Substitutions in a minibinder against a DUF4625 domain-containing protein

The target was a DUF4625 domain-containing protein from Bacteroidota.

Target sequence: MKNYLLAFSFLALLAGCNKDKFQTAPQLTLLEAGNLEVPYGGALRLRLEFTDKEGDVDDTLFIRRVRINQRSTPTVRDSLKIKVPDFPDRNKGEIVLDLTYQNYLISSAAPLNVPNTNPPVKESDSLIYKFVLKDKAGNKSDTLVVNGIVVQRR

Starting binder, 68 residues: SDDEEIDGNIFVVIRPDGSAELYVAKTLEEVLSIPNMLLIYRPPVKTKAELKRMIKAFRKWVKRQEAQ

Predicted starting complex, target first:
């Protein structure tokens, strides 16, 4: 039996940097998404749930858009930071995001025509949205990824 | 009275310019119609005492954002 290995491991867990790591990181999950195939002029609504350590602190929601259109190099263009209020005696909340067409879904470039379509069809914008919640101590949630977003163009 | 229950929910609306307003409303649908909304945060609240504490916390949070 190698009982001293178990005791040795137990002592290492108590001794150090693990205390800092055992601060509860915030959590971020997707509760609901609207239609990921967004019509022309439409918006994408996302409902998220977050948890955080009770009694703390301005959290920051980081939002990144990755544009992955078939006929272009993927780009990461939009980074947003949104400060989320903290309230006393609350460790959970819901976030509803309203990603409007012009500001958050389409690129400024004119869309390309889809080849061999009759009548002609514009190429859709294809997107991935990524979210991270970060507390003031620097702890981060896992990255929440919403993929499969297709935005109709004209 | 501070123990008096409220009939509604708290919503914090955050706009793209970073401005924020606190609303008390019965339904999310009432708040979703607000123009130029980006984000709504919904902390639960049950009593007027909780509402008062949350309004105070919200005002303090707003002041911190303005000081940055």
């Amino acid at each position: 039996m190698k009982n001293y290995l178990l005791a040795f491991s137990f002592l290492a867990l108590l001794a150090g940097c693990n205390k800092d790591k055992f601060q509860t990181a915030p959590q971020l999950t997707l509760l609901e998404a609207g239609n990921l195939e967004v019509p022309y002029g439409g918006a994408l609504r996302l409902r998220l749930e977050f948890t955080d350590k009770e009694g703390d602190v301005d959290d920051t929601l980081f939002i990144r858009r990755v544009r992955i259109n078939q006929r272009s190099t993927p780009t990461v263009r939009d980074s947003l930071k949104i400060k989320v209020p903290d309230f006393p005696d609350r460790n959970k909340g819901e976030i509803v995001l309203d990603l409007t067409y012009q500001n958050y879904l389409i690129s400024s470039a004119a869309p390309l025509n889809v080849p061999n379509t009759n009548p002609p069809v514009k190429e859709s914008d294809s997107l991935i949205y990524k979210f991270v919640l970060k507390d003031k101590a620097g702890n981060k949630s896992d990255t929440l990824v919403v993929n499969g977003i297709v935005v109709q163009r004209r | 009275s501070d123990d008096e229950e409220i009939d509604g929910n708290i919503f914090v609306v955050i706009r793209p310019d970073g401005s924020a307003e606190l609303y008390v409303a019965k339904t999310l649908e009432e708040v979703l119609s607000i123009p130029n909304m980006l984000l709504i945060y919904r902390p639960p609240v049950k009593t007027k005492a909780e509402l008062k504490r949350m309004i105070k916390a919200f005002r303090k949070w707003v002041k911190r954002q303005e000081a940055q």

All structures and effects described here were computed, and none was confirmed by experiment.

1. The starting design served as the current lead until a mutant bettered it. The first mutant had alanine in place of Leu39, which packed against the target's Ile82, Ile95 and Leu97, and leucine in place of Trp61, which covered its Lys83, Val84 and Pro85. The binder's predicted hold became far looser. Ala39 only grazed its neighbors and Leu61 kept just Pro85. Lost packing was the likely cause, though this pair could not show which site mattered more.

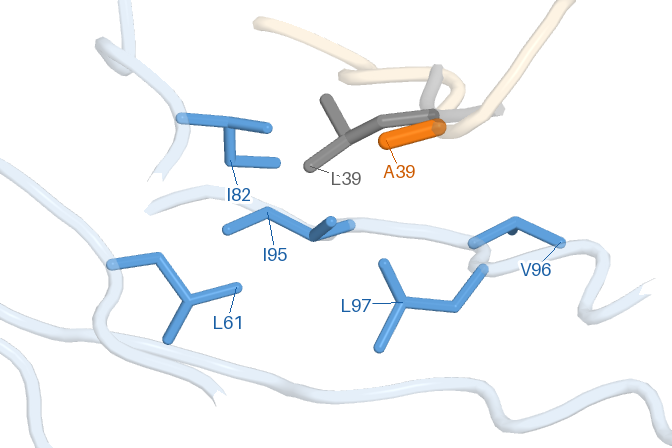
Alanine in place of Leu39 near the target's Ile82, Ile95 and Leu97, with the old side chain gray, the new one orange and target residues blue. Dashes in these pictures mark polar contacts in a single prediction; the description keeps to bonds found in a majority of the models.

2. Leucine went in place of both Ile14, which touched the target's Ile82, and Phe58, which touched its Phe87. The predicted effect on binding was detrimental. Leu58 reached the target's Pro85 and Phe87, but Leu14 hardly met Ile82. Side-chain shape may have mattered, since both sites stayed hydrophobic.

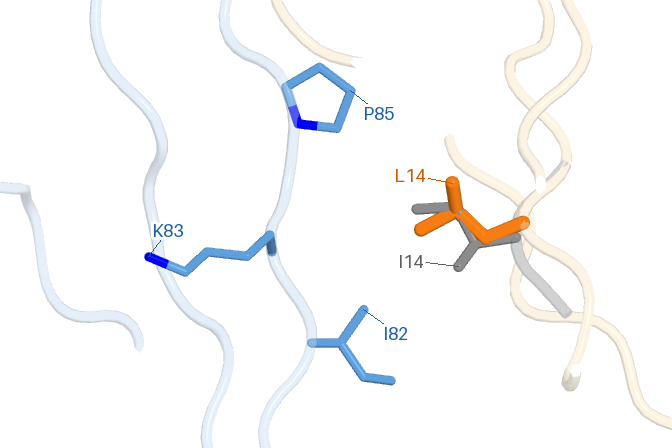
Leucine in place of Ile14, with the target's Ile82, Lys83 and Pro85.

3. This mutant had methionine in place of Ile40, whose backbone hydrogen-bonded to the target's Val96, and arginine in place of Trp61, which lay over target residues Lys83 to Pro85. The pair was expected to weaken the complex greatly. No reliable binding mode emerged, so contacts offered no explanation. A positive charge beside the target's Lys83 could have been unwelcome, but Met40 could not be cleared.

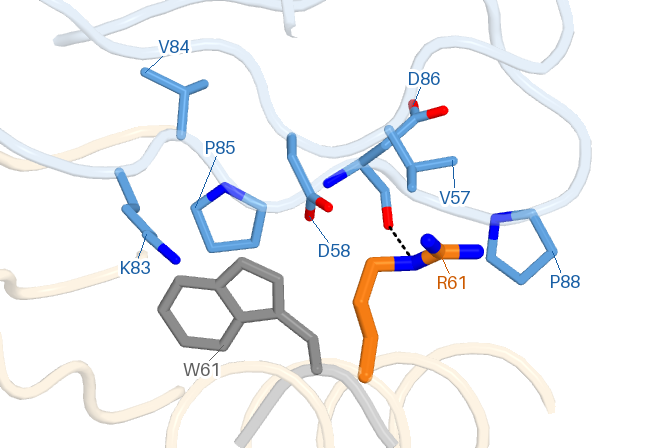
Arginine in place of Trp61, with the target's Asp58, Lys83, Val84 and Pro85.

4. Glycine went in place of Tyr41, which contacted the target's Phe50, Pro85, Phe87 and Gly93, and alanine in place of Pro43, which also touched Phe87. Carrying both, the binder was predicted to bind worse than the current lead. It shifted position, with Gly41 making a backbone hydrogen bond to the target's Glu94 and Ala43 just brushing its Arg90. The small residues probably left the hydrophobic patch around Phe87 poorly covered.

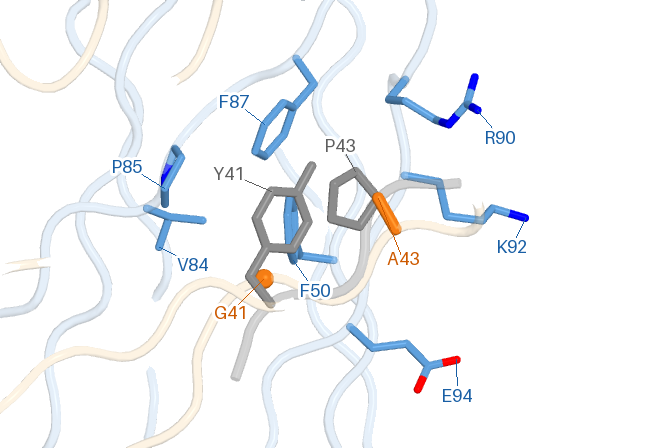
Glycine in place of Tyr41 and alanine in place of Pro43, with the target's Phe50, Pro85, Phe87 and Arg90.

5. Next came arginine in place of Tyr41, on that same patch, and methionine in place of Arg42, which held the target's Glu94 by a salt bridge and a backbone hydrogen bond. These substitutions were expected to leave affinity about intact. Arg41 took over the backbone bond, while Met42 packed against the target's Phe87 and Arg90. The binder's strand seemed to have slipped by a residue, again presenting a hydrophobic side chain to the patch.

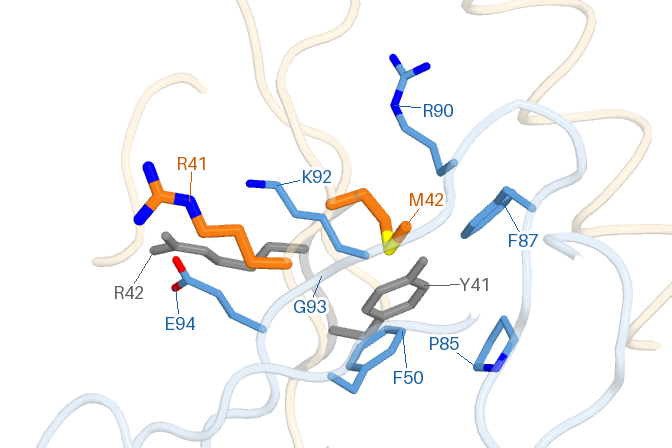
Arginine in place of Tyr41 and methionine in place of Arg42, with the target's Phe87, Arg90 and Glu94.

6. Tyrosine went in place of Ile40, the backbone partner of the target's Val96, and phenylalanine in place of Tyr41, which faced its Phe50 and Phe87. The target was predicted to be engaged about as well as by the current lead. Phe41 still covered the patch, while the backbones of Tyr40 and the binder's Asn36 bonded to the target's Glu94 and Asp98, respectively. The new strand pairing apparently served as well as the old.

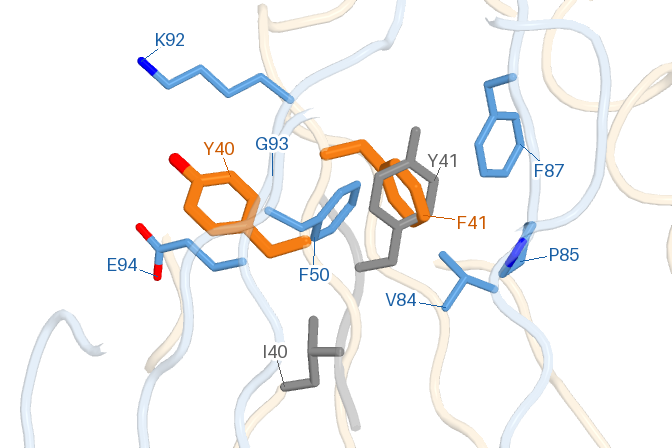
Phenylalanine in place of Tyr41 and tyrosine in place of Ile40, with the old binder overlaid on the new pose and the target's Phe50, Phe87 and Glu94.

7. Tryptophan went in place of both Leu32, which touched the target's Arg45, and Leu38, which packed against its Ile82 and Tyr104 and paired with the backbone of its Asp98. The modelled hold was neither tighter nor looser. Trp32 spread across the target's Arg45, Val96 and Asp98, but Trp38 made little contact, and backbone bonds along the strand were lost. Gains and losses may have cancelled.

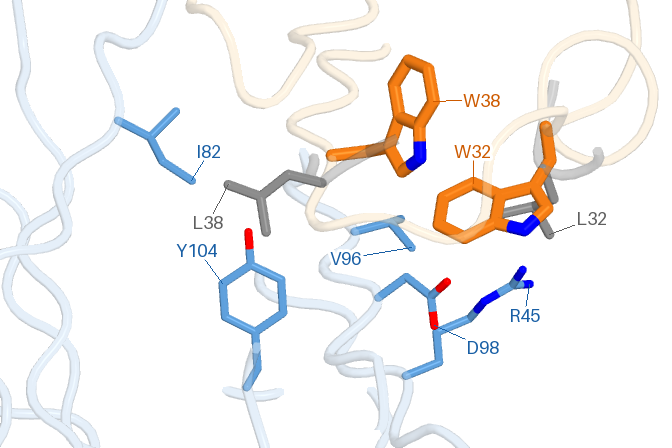
Tryptophan in place of Leu38 and Leu32, with the target's Arg45, Ile82, Val96, Asp98 and Tyr104.

8. Glutamate went in place of Asp2, a loop residue with no lasting target contact. The computed effect on binding was neutral. Glu2 likewise stayed clear of the target, which probably explained why this conservative substitution mattered so little.

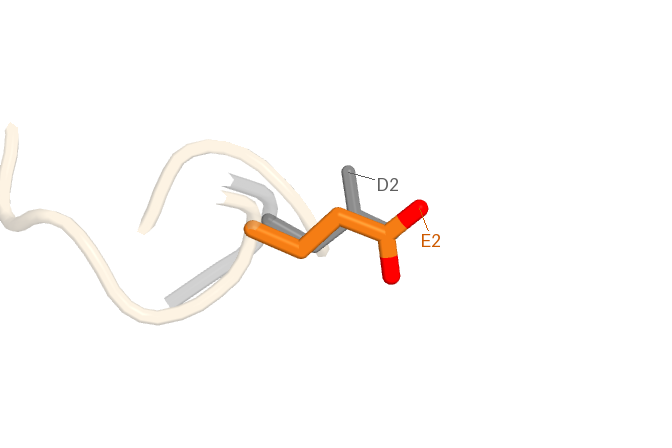
Glutamate in place of Asp2, with no target residue near enough to draw.

9. This mutant had leucine in place of Pro43, which touched the target's Phe87, and phenylalanine in place of Trp61, which covered its Lys83, Val84 and Pro85. The pair was expected to strengthen the complex, and the mutant became the current lead. Leu43 packed against both Phe87 and Arg90 of the target, while Phe61 kept the tryptophan's partners and added the target's Asp58. Wider packing at either site could have been responsible.

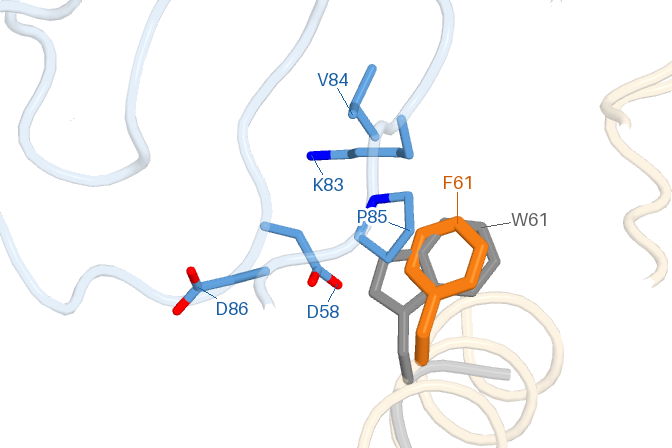
Phenylalanine in place of Trp61, with the target's Asp58, Lys83, Val84 and Pro85.

10. Isoleucine went in place of Val12, which rested on the target's Pro85 and Phe87, and lysine in place of Arg53, which formed a salt bridge with its Asp89. Carrying these, the binder was predicted to bind worse than the current lead. Both new residues kept the same partners, so the contacts did not explain the decline.

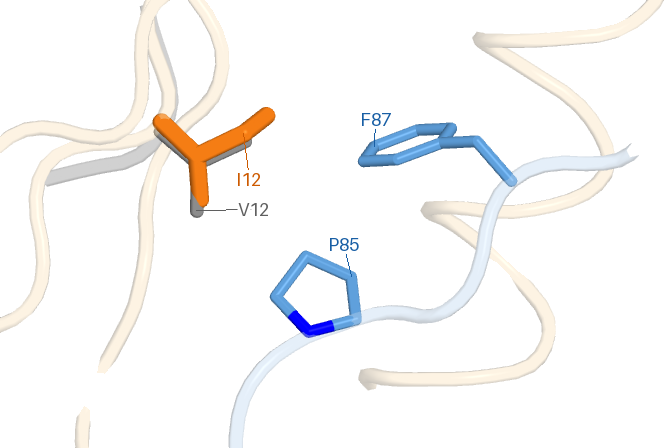
Isoleucine in place of Val12, with the target's Pro85 and Phe87.

11. Arginine went in place of Leu32, next to the target's Arg45, and valine in place of Leu39, among its Ile82, Ile95 and Leu97. The substitutions were expected to leave affinity much as it was. Arg32 still packed against Arg45 despite their like charges, and Val39 retained only Ile82. Position 39 apparently did not need leucine's full reach.

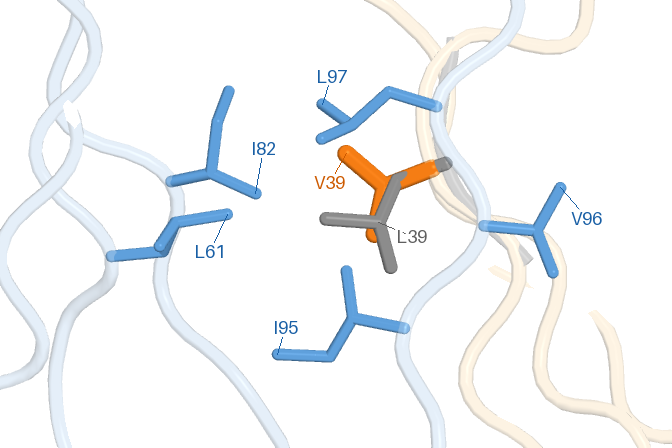
Valine in place of Leu39, with the target's Ile82, Ile95 and Leu97.

12. Tryptophan returned in place of Phe61, which contacted the target's Asp58, Lys83, Val84 and Pro85. In the prediction, the target was engaged about as well as by the current lead, which therefore kept Phe61. Trp61 covered the last three residues and hydrogen-bonded to the backbone of Val84. Since either ring served, Leu43 was the likelier source of the gain in mutant 9.

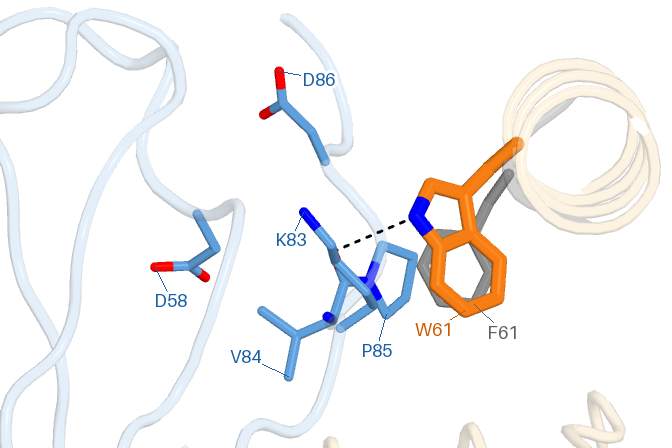
Tryptophan in place of Phe61, with the target's Asp58, Lys83, Val84 and Pro85.

13. Alanine in place of Leu39 was now tried alone, removing the side chain that met the target's Ile82, Ile95 and Leu97. The predicted hold was essentially unchanged, although Ala39 scarcely reached those residues. This pointed to Leu61, alone or combined with Ala39, as the problem in mutant 1, though that mutant had a different parent.

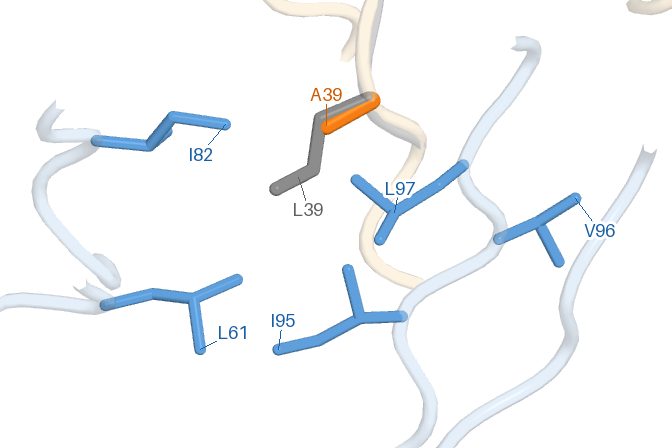
Alanine in place of Leu39, with the target's Ile82, Ile95, Val96 and Leu97.

14. Tyrosine went in place of Met37, a loop residue that only skimmed the target's Asp98. The predicted effect on binding was favorable, and this mutant became the current lead. Tyr37 packed against Asp98. Its broad, rigid ring probably made a firmer contact at this end of the strand pairing than the flexible methionine had.

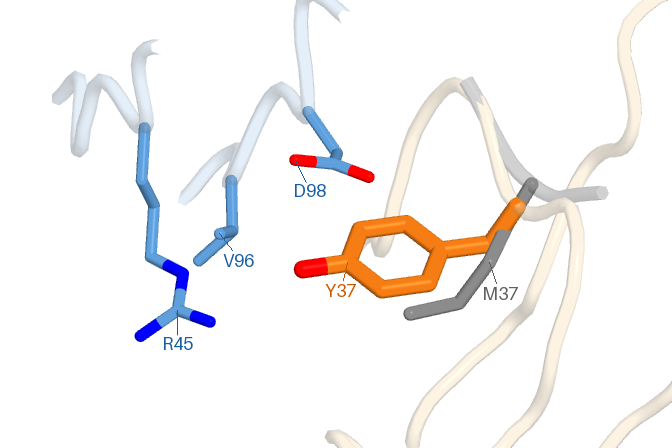
Tyrosine in place of Met37, with the target's Arg45, Val96 and Asp98.

15. Glutamine went in place of Leu39, within the target's cluster of Ile82, Ile95 and Leu97. This substitution was expected to weaken the complex severely. Gln39 touched the same residues, but the binder's Val12, Ile14 and Phe61 each lost a neighboring contact. Because alanine and valine had been tolerated, the likely cost was burying a polar amide among hydrocarbon side chains.

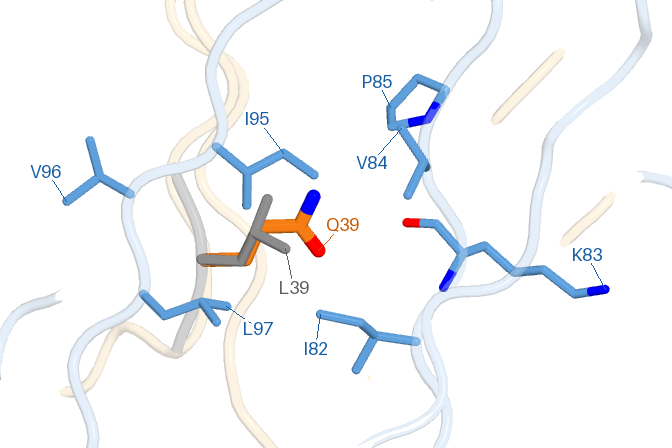
Glutamine in place of Leu39, with the old binder overlaid on the new pose and the target's Ile82, Ile95 and Leu97.

16. Isoleucine went in place of Leu38, which packed against the target's Ile82 and Tyr104, and histidine in place of Leu39, in the same hydrophobic cluster. Carrying both, the binder was predicted to bind far worse than the current lead. Ile38 kept only its backbone bond to the target's Asp98, and His39 touched Ile82 and Leu97 but not Ile95. A polar group at position 39 was again suspect, though Ile38 may have contributed.

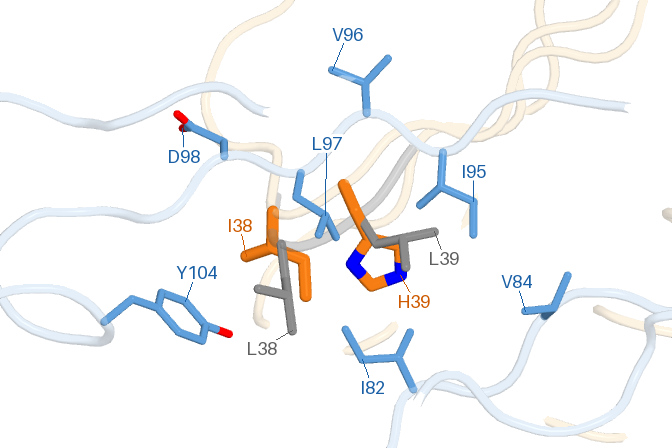
Histidine in place of Leu39 and isoleucine in place of Leu38, with the target's Ile82, Ile95, Leu97 and Tyr104.

17. Alanine went in place of Glu50, which formed a salt bridge with the target's Arg90. The substitution was expected to leave affinity largely intact. Ala50 made no lasting contact, while the binder's Arg53 paired with the target's Asp89. The original bridge either added little or was offset by the new one.

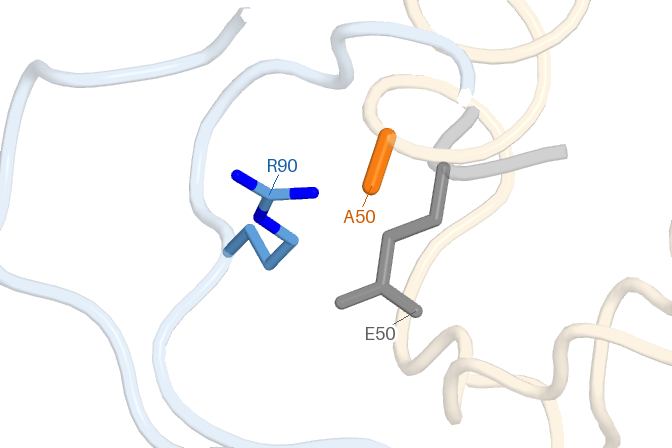
Alanine in place of Glu50, with the target's Arg90.

18. Leucine went in place of Tyr41, which contacted the target's Phe50, Val84, Pro85, Phe87 and Ile95, and tryptophan in place of Phe61, over its Lys83, Val84 and Pro85. The target was predicted to be engaged better than by the current lead, and both substitutions were kept. Leu41 retained all those partners but Ile95, Trp61 matched the phenylalanine's contacts, and the binder's Phe58 gained Pro85. Tryptophan alone had been neutral in mutant 12, so Leu41 probably drove the gain, perhaps by fitting the hydrophobic patch more comfortably.

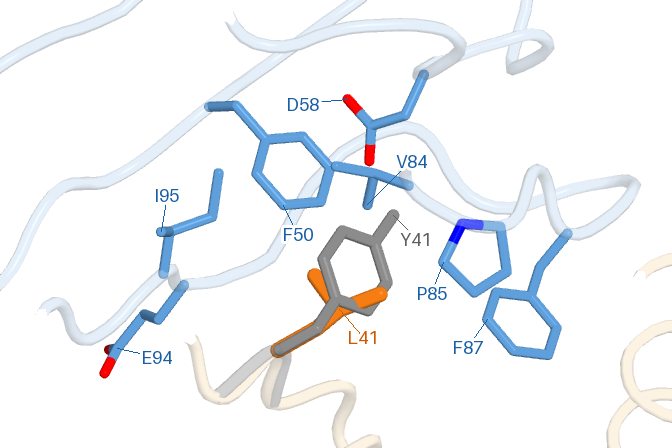
Leucine in place of Tyr41, with the target's Phe50, Val84, Pro85 and Phe87.

19. Serine went in place of Glu50, the salt-bridge partner of the target's Arg90, and isoleucine in place of Met54, which packed against its Phe87 and Arg90. The predicted hold became looser, and the current lead stood. Ser50 hardly reached Arg90, and Ile54 kept only Phe87. Since alanine had been tolerated at position 50, the shorter, branched Ile54 was the likelier cause, although it was never tested alone.

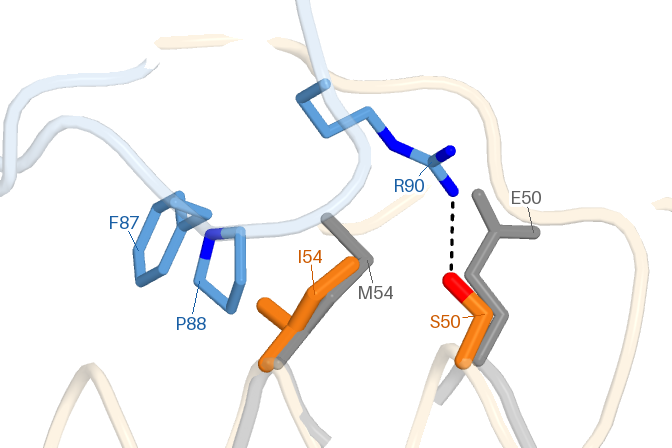
Isoleucine in place of Met54 and serine in place of Glu50, with the target's Phe87, Pro88 and Arg90.

The best design was mutant 18, which had a confidently modelled interface and was predicted to bind far better than the start. It carried tyrosine in place of Met37, leucine in place of Tyr41 and leucine in place of Pro43, with Trp61 restored.

Final binder: SDDEEIDGNIFVVIRPDGSAELYVAKTLEEVLSIPNYLLILRLPVKTKAELKRMIKAFRKWVKRQEAQ

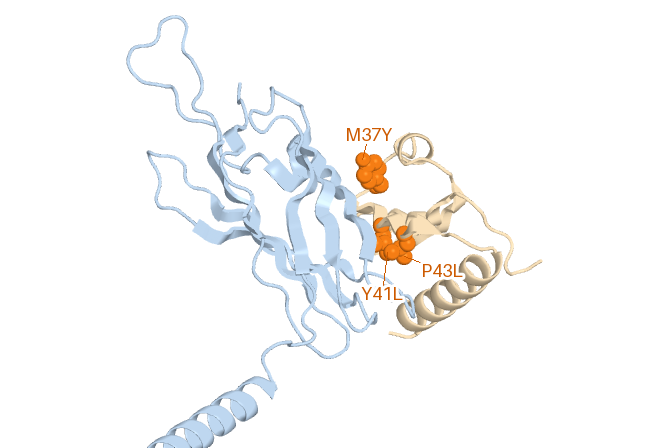
The final complex, with the target pale blue, the binder pale orange and side chains differing from the start as orange spheres.

The predictions favored a binder strand that paired through the backbones of residues 38, 40 and 42 with the target's Asp98, Val96 and Glu94, and laid hydrophobic side chains on the surface alongside. Leucines at binder positions 41 and 43 suited the patch around the target's Phe87, which the binder's Val12, Met54 and Phe58 also covered. Tyrosine was preferred at position 37, against the target's Asp98, and phenylalanine or tryptophan at position 61, over its Lys83 to Pro85. Position 39 called for a nonpolar residue, though it could be small, and the salt bridge from the binder's Glu50 appeared dispensable.

The clearest thing to avoid was a polar side chain at position 39. On the weaker evidence of paired substitutions, the predictions also disfavored losing the aromatic ring at 61, shrinking 41 and 43 together, and making even conservative swaps at 12, 14, 54 or 58.